# Side-chain replacements in a minibinder for an ASCH domain protein

The binder covered a stretch of an ASCH domain-containing protein from Rhodobacterales where glycine-rich loops, several strands and short helical segments meet. This surface mixes acidic side chains, aromatic rings and exposed backbone.

Target sequence: MNDHTENLNDTYPGAGTYCFGESKADSEAQLTLVRAGTKRLDCAALAEFGGDKDALPKVGRCDIATEWNGAPALVTKTTKVEQHRFCDVTWELAMDEGMGNSLADWKAYRSAYFGRNGGFDPEMMLVFERFDVVEDLAGRGITPTKD

Starting binder, 65 residues: MSRYDRILDVLLAMGQITEEVYEIIKEEFADTAKNLREFKILLREFIKEMRKNGSIPEDYNIKLI

Predicted complex (target, then binder):
Amino acid sequence: MNDHTENLNDTYPGAGTYCFGESKADSEAQLTLVRAGTKRLDCAALAEFGGDKDALPKVGRCDIATEWNGAPALVTKTTKVEQHRFCDVTWELAMDEGMGNSLADWKAYRSAYFGRNGGFDPEMMLVFERFDVVEDLAGRGITPTKD
Amino acid sequence: MSRYDRILDVLLAMGQITEEVYEIIKEEFADTAKNLREFKILLREFIKEMRKNGSIPEDYNIKLI
């Protein structure tokens, strides 16, 4: 029994749960980038929030990023939220997502991602969420099972 | 909808939804959502409704990115 894992709700009340990426390999790669400090930005389509302003990311909120299998991996804290059209994204912004080494790399990853996940349009609005890592949870005793 | 089952499994494991809510979502969303974006919209709406009737604590965050 590990009290540390059960205390996440006490330490971070109201934290939501999320997982980077669309596959085990993608998720592991993104978590590695976050742990290395090279990823501090993520994005979603504005349409994903259904016009509900209360569903948008909020500065100051802590949330729990998980391993692909659901094990808690990191606690993040949102530090900035901004909206941009996909076509207006600059490399200076996109580089912090960690999706390759150029704007073209980022556009290739994200256009394919959105195309698979509701449709892609170069003029679609994106919600960017910048975050800090508050805690690396690897030491809290939850070990992912082997796949 | 096996691609969405993983998201629900994670929410259940992290205590964001109950077993009862998990089973309702699996039954009601089986053929409704056509893609992940639509699934996330529907899931957020359902969770908000469950919070209003007391089935899920009001202070749970809904982060499904």
């Amino acid at each position: 029994m590990n009290d540390h894992t059960e205390n996440l709700n006490d330490t971070y009340p109201g934290a939501g749960t999320y997982c980077f990426g669309e596959s085990k390999a993608d998720s592991e790669a993104q978590l590695t980038l976050v742990r290395a400090g090279t990823k501090r930005l993520d994005c979603a389509a504005l349409a994903e929030f259904g016009g509900d302003k209360d569903a948008l990311p909020k500065v100051g909120r802590c949330d729990i990023a998980t391993e692909w299998n659901g094990a808690p991996a990191l606690v993040t804290k949102t530090t900035k939220v901004e909206q941009h059209r996909f076509c207006d994204v600059t490399w200076e912004l996109a580089m912090d997502e960690g999706m390759g080494n150029s704007l073209a790399d980022w556009k290739a990853y994200r256009s394919a991602y959105f195309g698979r996940n509701g449709g892609f349009d170069p003029e679609m609005m994106l919600v960017f969420e910048r975050f800090d890592v508050v805690e690396d949870l690897a030491g809290r005793g939850i070990t992912p099972t082997k796949d | 909808m096996s691609r969405y089952d993983r998201i629900l499994d994670v929410l259940l494991a992290m205590g964001q939804i109950t077993e009862e809510v998990y089973e309702i979502i699996k039954e009601e969303f089986a053929d409704t959502a056509k893609n992940l974006r639509e699934f996330k919209i529907l899931l957020r709406e359902f969770i908000k409704e469950m919070r209003k009737n007391g089935s899920i604590p009001e202070d749970y965050n809904i982060k499904l990115i």

All structures were predicted, and every effect on binding is a computed judgment of the modelled interface, not a measurement. Each mutant combined two replacements in the binder and was compared with the best design so far.

## R3Q and Q16N

In the binder's first helix, Arg3 formed a salt bridge with target Glu22 and a hydrogen bond with Asn117. Gln16, in the following loop, touched target Ala15 and Thr17.

The mutant ranked about level and was not kept. Gln3 had no steady contact, while Asn16 hydrogen-bonded to Thr17. Either Arg3's contacts mattered little or the replacements offset each other.

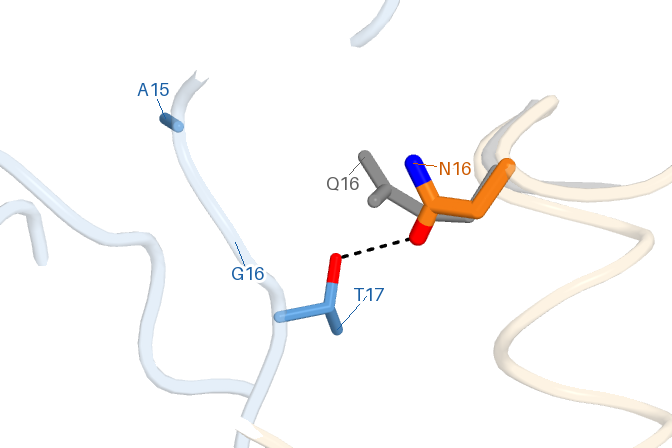
Q16N beside target Ala15, Gly16 and Thr17, with the old side chain gray, the new one orange and target residues blue, as in the other close-ups. The close-ups each come from a single predicted structure, whose polar contacts are dashed; the discussion ignores those that don't recur across predictions.

## R37K and I65E

Arg37, in the binder's third helix, lay against target Ala47 and Glu48 and hydrogen-bonded to the backbone of Asn117, Gly118 and Gly119. The terminal Ile65 only grazed the target, near Tyr18 and Asp42.

This pair ranked far lower, and no reliable bound structure emerged. Lysine may be unable to reproduce arginine's spread of hydrogen bonds, and Glu65 may have been repelled by Asp42.

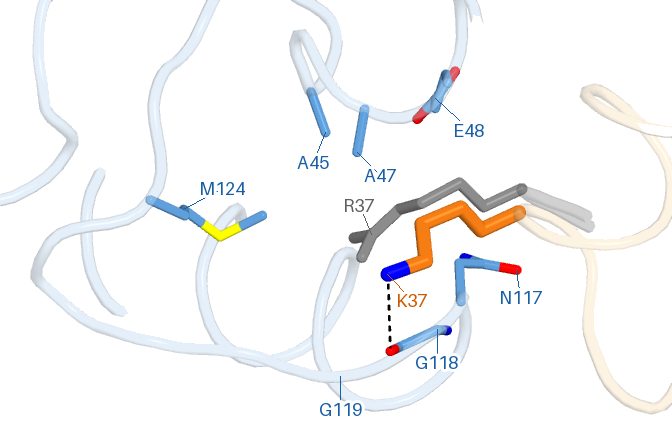
R37K with target Ala47, Glu48 and Asn117 to Gly119.

## R37Y and R44E

Binder Arg37 held the target's Gly118 loop. Arg44, two turns along the helix, paired with target Glu48, bonded to its backbone and rested on Phe49.

The mutant was far inferior by the score. Its placement was uncertain, but losing both positive charges and adding an acid near Glu48 was a plausible cause.

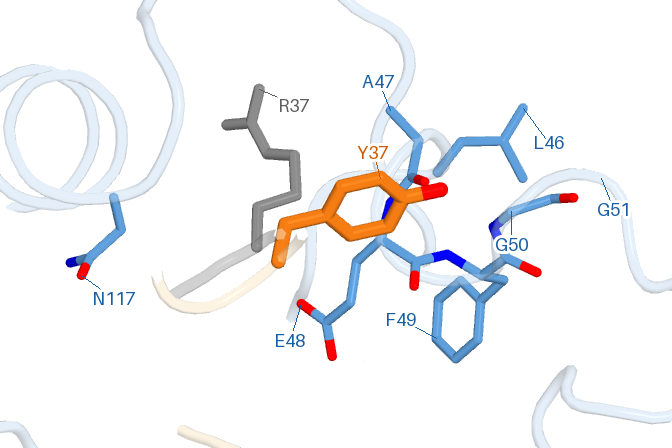
R37Y, laid onto the earlier design's pose, with target Leu46 to Gly51 and Asn117.

## R6K and N35T

Binder Arg6, in the first helix, lay against target Cys19 and Trp68, and the loop residue Asn35 against target Asn117 and Gly118.

The replacements were predicted to be harmless but were not adopted. Lys6 stayed on Trp68 and bonded to its backbone, and Thr35 still touched Gly118. Both positions seemed to tolerate modest changes.

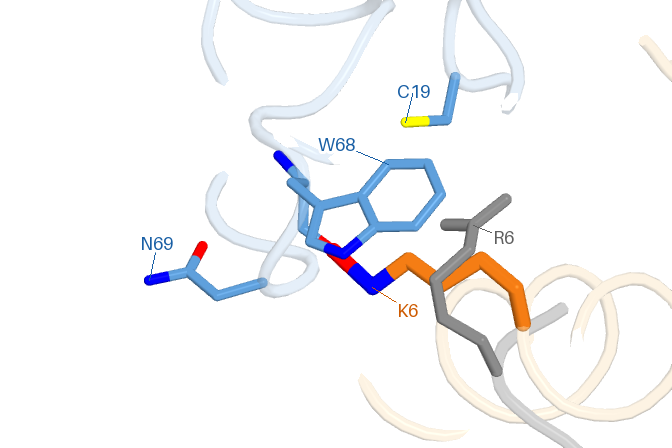
R6K near target Cys19, Trp68 and Asn69.

## M14E and R37Q

Met14, late in the binder's first helix, covered target Thr17, Ile64 and Pro72, while binder Arg37 engaged the Gly118 loop.

The mutant ranked lower and could not be placed with confidence. A charge on a largely nonpolar patch could have been costly, as could the shorter, neutral side chain at 37.

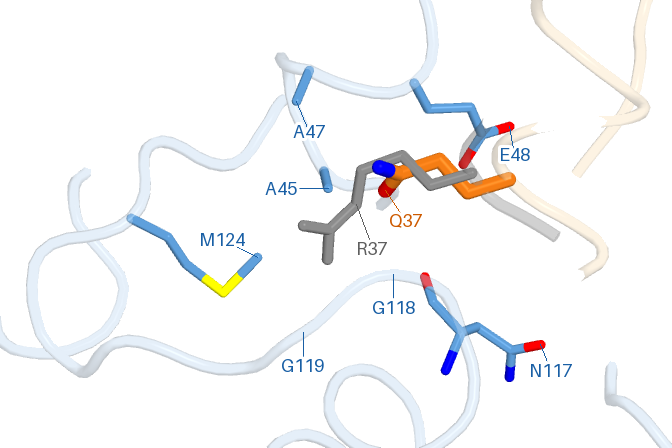
R37Q with target Ala47, Glu48 and Asn117 to Gly119.

## R51K and I65R

Binder Arg51, in the third helix, had no steady target contact, and Ile65 merely brushed target Tyr18, Cys19, Asp42 and Glu48.

This mutant ranked higher and became the best design so far. Arg65 lay against Tyr18 and formed salt bridges with target Asp42 and Glu129. Lys51 remained unengaged, so the new charge pairing was the likelier cause, though it was not tested alone.

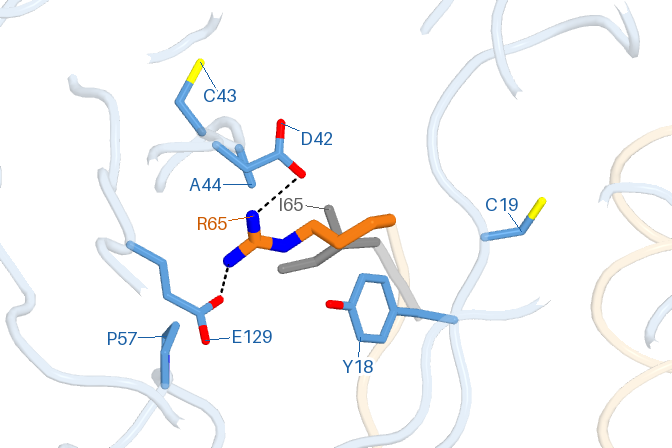
I65R among target Tyr18, Cys19, Asp42 and Glu129.

## L12A and K40R

Leu12, in the binder's first helix, touched Lys146 of the target's tail. Lys40, in the third helix, formed a salt bridge with target Glu48.

The pair was predicted to be harmful. Arg40 kept the salt bridge, whereas Ala12 lost its contact. The smaller side chain may have cost packing against the tail or within the binder.

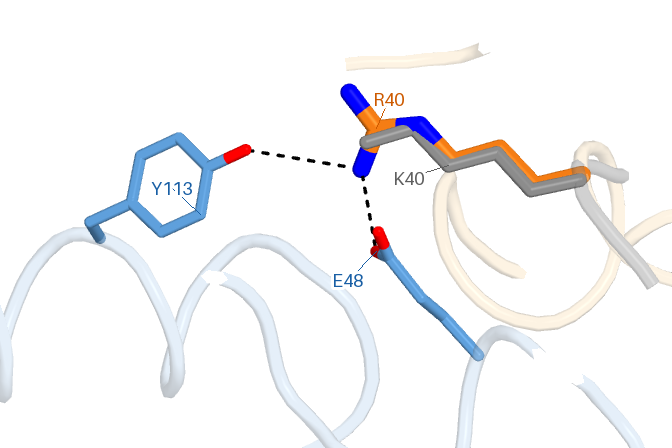
K40R beside target Glu48 and Tyr113.

## E19D and K48N

Glu19, in the binder's second helix, made no lasting target contact. Binder Lys48, in the third, paired with target Asp52.

By the score, the mutant was inferior. Neither new residue engaged the target. The lost salt bridge may have mattered, although aspartate and asparagine also suit helices less well than the residues they replaced.

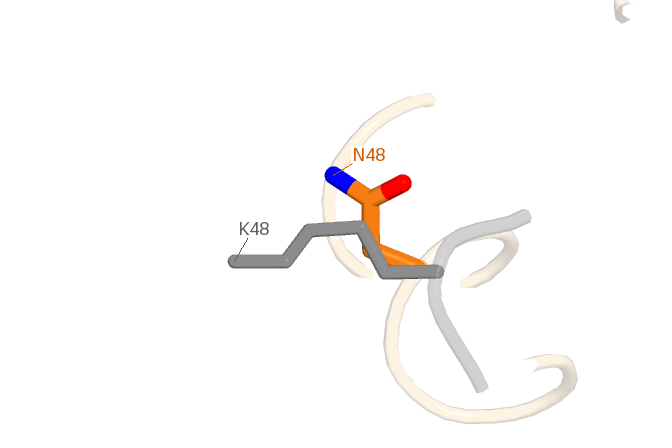
K48N, with the old binder laid onto the new pose and no target residue near enough to draw.

## L12I and N35R

Binder Leu12 rested on target Lys146, and binder Asn35 on target Gly118.

The mutant ranked far lower, with no dependable binding arrangement, so contacts could not explain the result. Arginine may have crowded a site that had accepted the small threonine, or branched isoleucine may have disturbed the first helix.

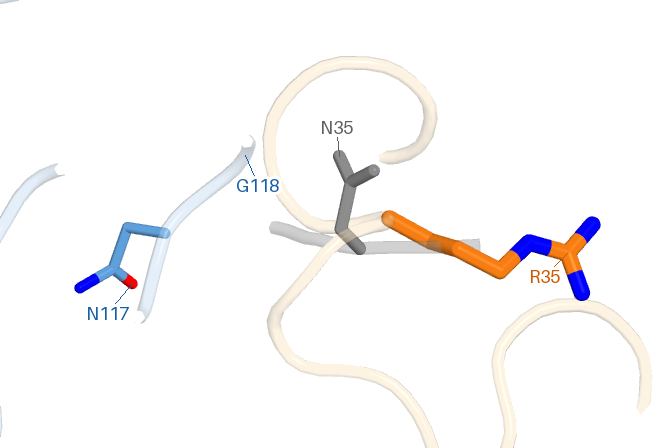
N35R next to target Asn117 and Gly118.

## R37M and R65L

Binder Arg37 bonded to the backbone of the target's Gly118 loop, and binder Arg65 bridged target Asp42 and Glu129.

These replacements were predicted to be harmful. Met37 still touched target Ala47, Glu48 and Gly118, and Leu65 lay on Tyr18 and Cys19, but the hydrogen bonds and salt bridges were gone. Nonpolar contact apparently did not make up for them.

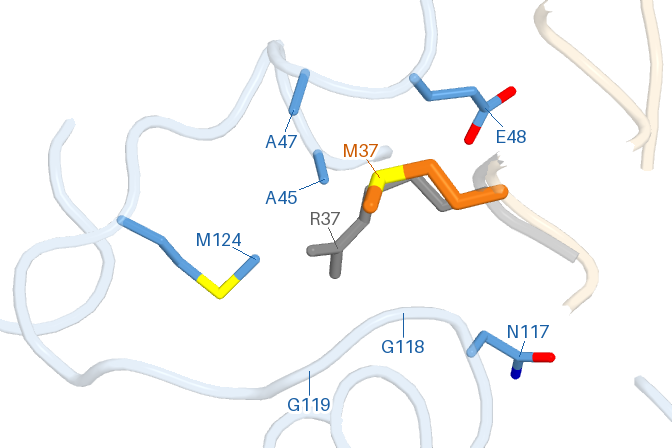
R37M with target Ala47, Glu48 and Asn117 to Gly119.

## Q16N and Y60Q

Binder Gln16 hydrogen-bonded to target Thr17 and the Ala15 backbone. Tyr60, in the binder's terminal loop, scarcely reached target Gly14.

The mutant was superior by the score and was carried forward. Asn16 bonded to both the side chain and backbone of Thr17, and Gln60 to the backbone of Gly14 and Ala15. Amides probably suited this exposed backbone. Q16N had brought no gain alongside R3Q, which hinted at Gln60 without isolating it.

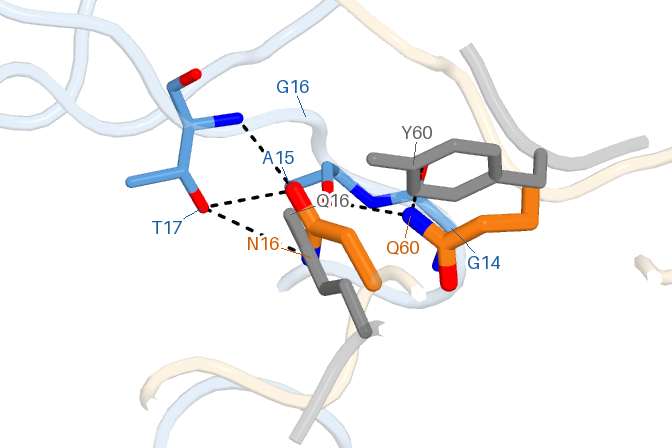
Q16N and Y60Q along target Gly14 to Thr17.

## N16Q and R37D

Binder Asn16 was bonded to target Thr17, and binder Arg37 to the backbone of target Gly118 and Gly119.

This combination ranked lower. Gln16 still bonded to Thr17, but Asp37 lost arginine's bonds to the glycines and put a negative charge near target Glu48. That mismatch seemed the more probable cause.

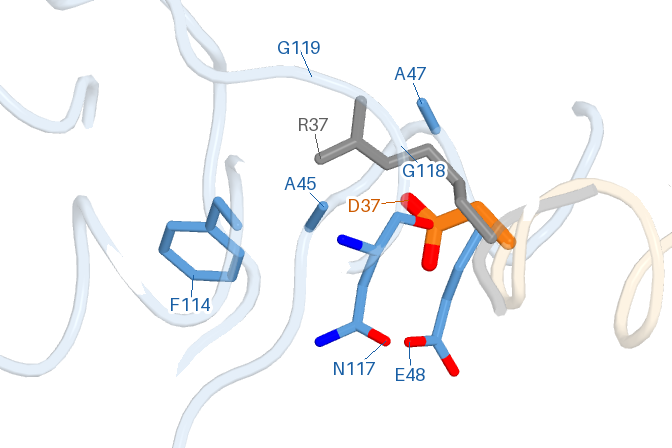
R37D with target Glu48, Phe114 and Asn117 to Gly119.

## L11A and R44M

Leu11, in the binder's first helix, was in only marginal contact with target Thr17. Binder Arg44 engaged target Glu48 and Phe49.

The mutant proved inferior by the score. Met44 lay on Phe49 and Ala55 but gave up the salt bridge and backbone bond to Glu48, a likely cost. Ala11 changed little at the interface, though it may have loosened the binder's core.

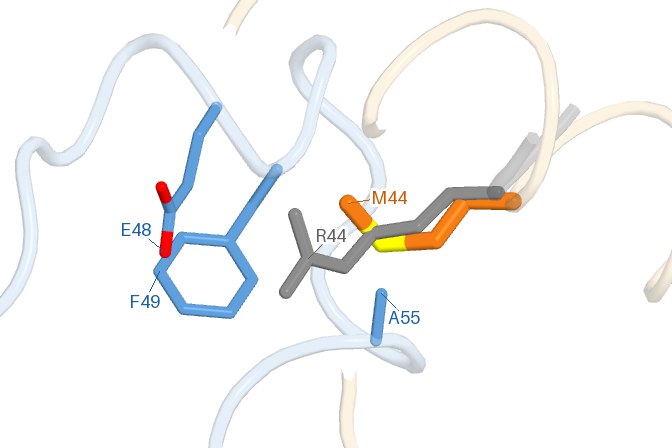
R44M near target Glu48, Phe49 and Ala55.

## R6V and D9F

In the binder's first helix, Arg6 touched target Trp68, and Asp9 had no consistent target partner.

The pair was predicted to be helpful, and the mutant became the best design so far. Val6 lay against target Cys19 and Trp68, and Phe9 covered Gly70. Binder Arg3 gained bonds to the backbone of Cys19 and Gly21, while the salt bridge from binder Lys48 to Asp52 lapsed. A more nonpolar helix face probably fitted this patch better.

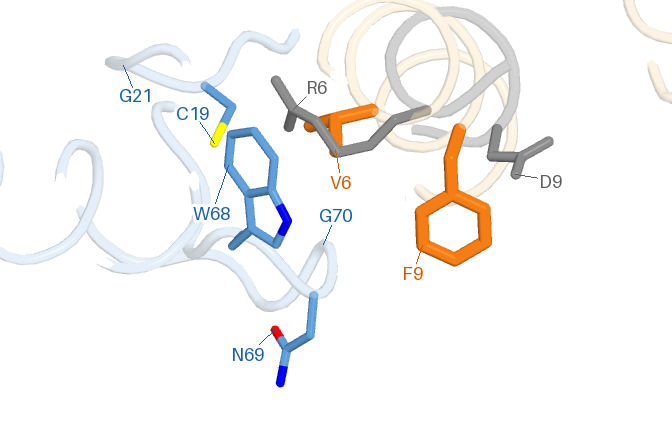
R6V and D9F against target Cys19, Gly21 and Trp68 to Gly70.

## V10A and R44K

Val10, in the binder's first helix, sat on target Thr17, Tyr18 and Thr66, and binder Arg44 held target Glu48 and Phe49.

The mutant ranked far lower. Ala10 touched only Thr66 and Gly70, and binder Asn16 lost its bonds to Thr17. Lys44 left Glu48 for target Asp52. Two separate regions seemed to have loosened, and keeping the charge at 44 had not preserved arginine's contacts.

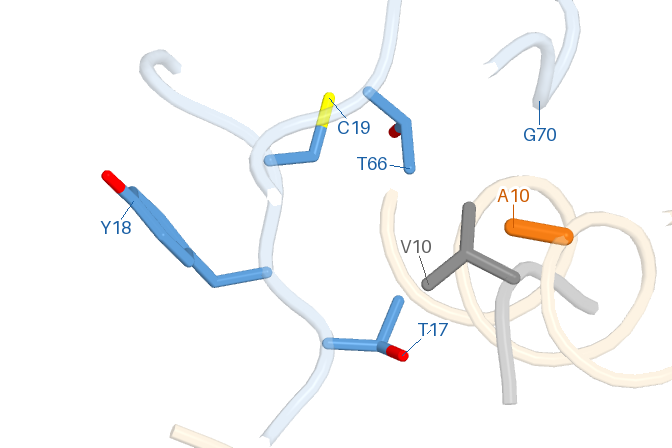
V10A among target Thr17, Tyr18, Thr66 and Gly70.

## I41L and N61K

Ile41, in the binder's third helix, rested on target Ala47, Glu48 and Gly50. Binder Asn61, in the terminal loop, touched target Arg61 and hydrogen-bonded to Gly14 and Asp63.

Together the replacements were predicted to be harmful. Leu41 reached only Glu48. Lys61 kept the backbone bond to Gly14 but lost the bond to Asp63 and brought a like charge beside target Arg61. Either change could account for the decline.

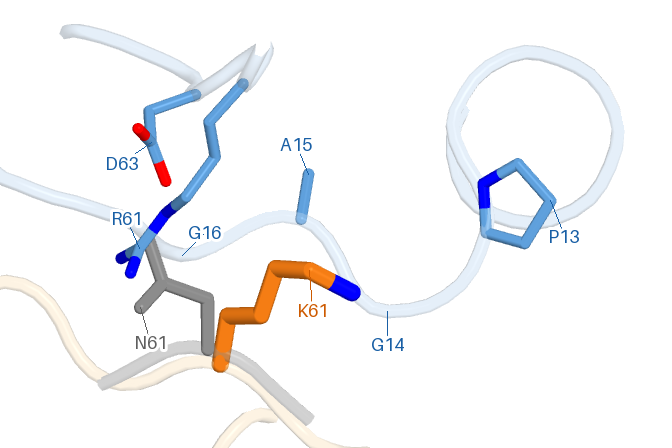
N61K near target Gly14, Arg61 and Asp63.

## V6A and M14H

Binder Val6 lay on target Cys19 and Trp68, and binder Met14 on target Thr17 and Pro72.

The mutant ranked lower. His14 kept methionine's contacts and added a bond to the target's Gly70 backbone. Ala6 lost Cys19, however, and binder Arg3 and Phe9 also lost packing, suggesting a less snug first helix.

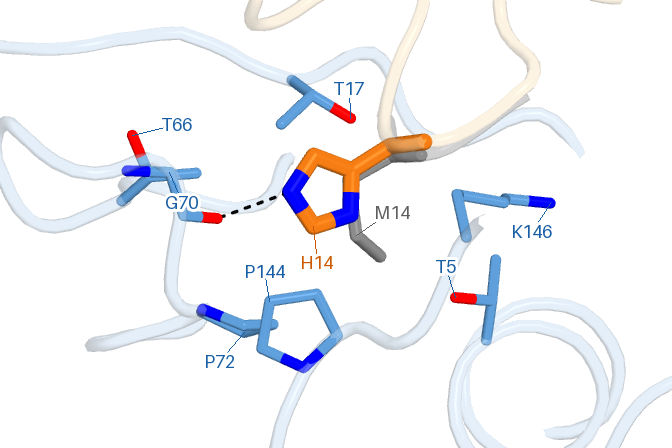
M14H with target Thr17, Gly70 and Pro72.

## The best design

The best design overall carried R6V, D9F, Q16N, R51K, Y60Q and I65R. It ranked far higher than the starting binder, and its interface was predicted with confidence.

Final sequence: MSRYDVILFVLLAMGNITEEVYEIIKEEFADTAKNLREFKILLREFIKEMKKNGSIPEDQNIKLR

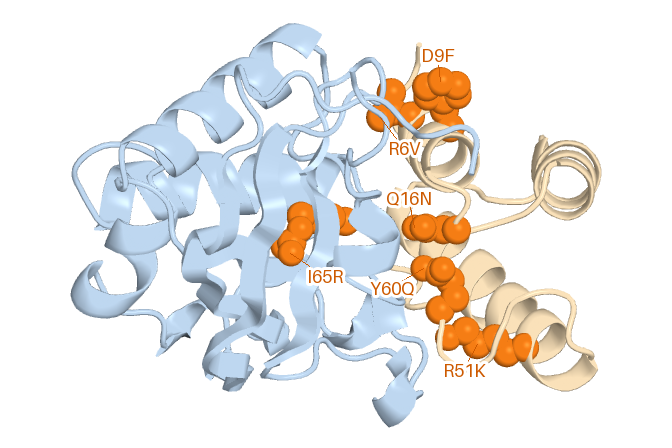
The final complex, with the target pale blue, the binder pale orange and side chains that differ from the start as orange spheres.

## What the predictions favored

Because replacements came in pairs, these preferences are inferences. The predictions favored arginine at binder position 37, facing the backbone of target Gly118 and Gly119, at 44, facing Glu48 and Phe49, and at 65, facing Asp42 and Glu129. Every mutant that replaced one of these arginines ranked lower. Binder Lys40 and Lys63 supplied further salt bridges, and Ile41 fitted against target Ala47 and Gly50.

On the first helix, the favored side chains were the nonpolar Val6, Phe9, Val10 and Met14, covering target Thr17 to Cys19 and the Trp68 loop. Amides at binder positions 16, 60 and 61 suited the exposed backbone from target Gly14 to Thr17.

The predictions argued against acids facing the target's acidic patches, lysine or nonpolar stand-ins for the arginines at 37 and 44, a bulky residue at 35, and trimming the first helix's nonpolar side chains to alanine.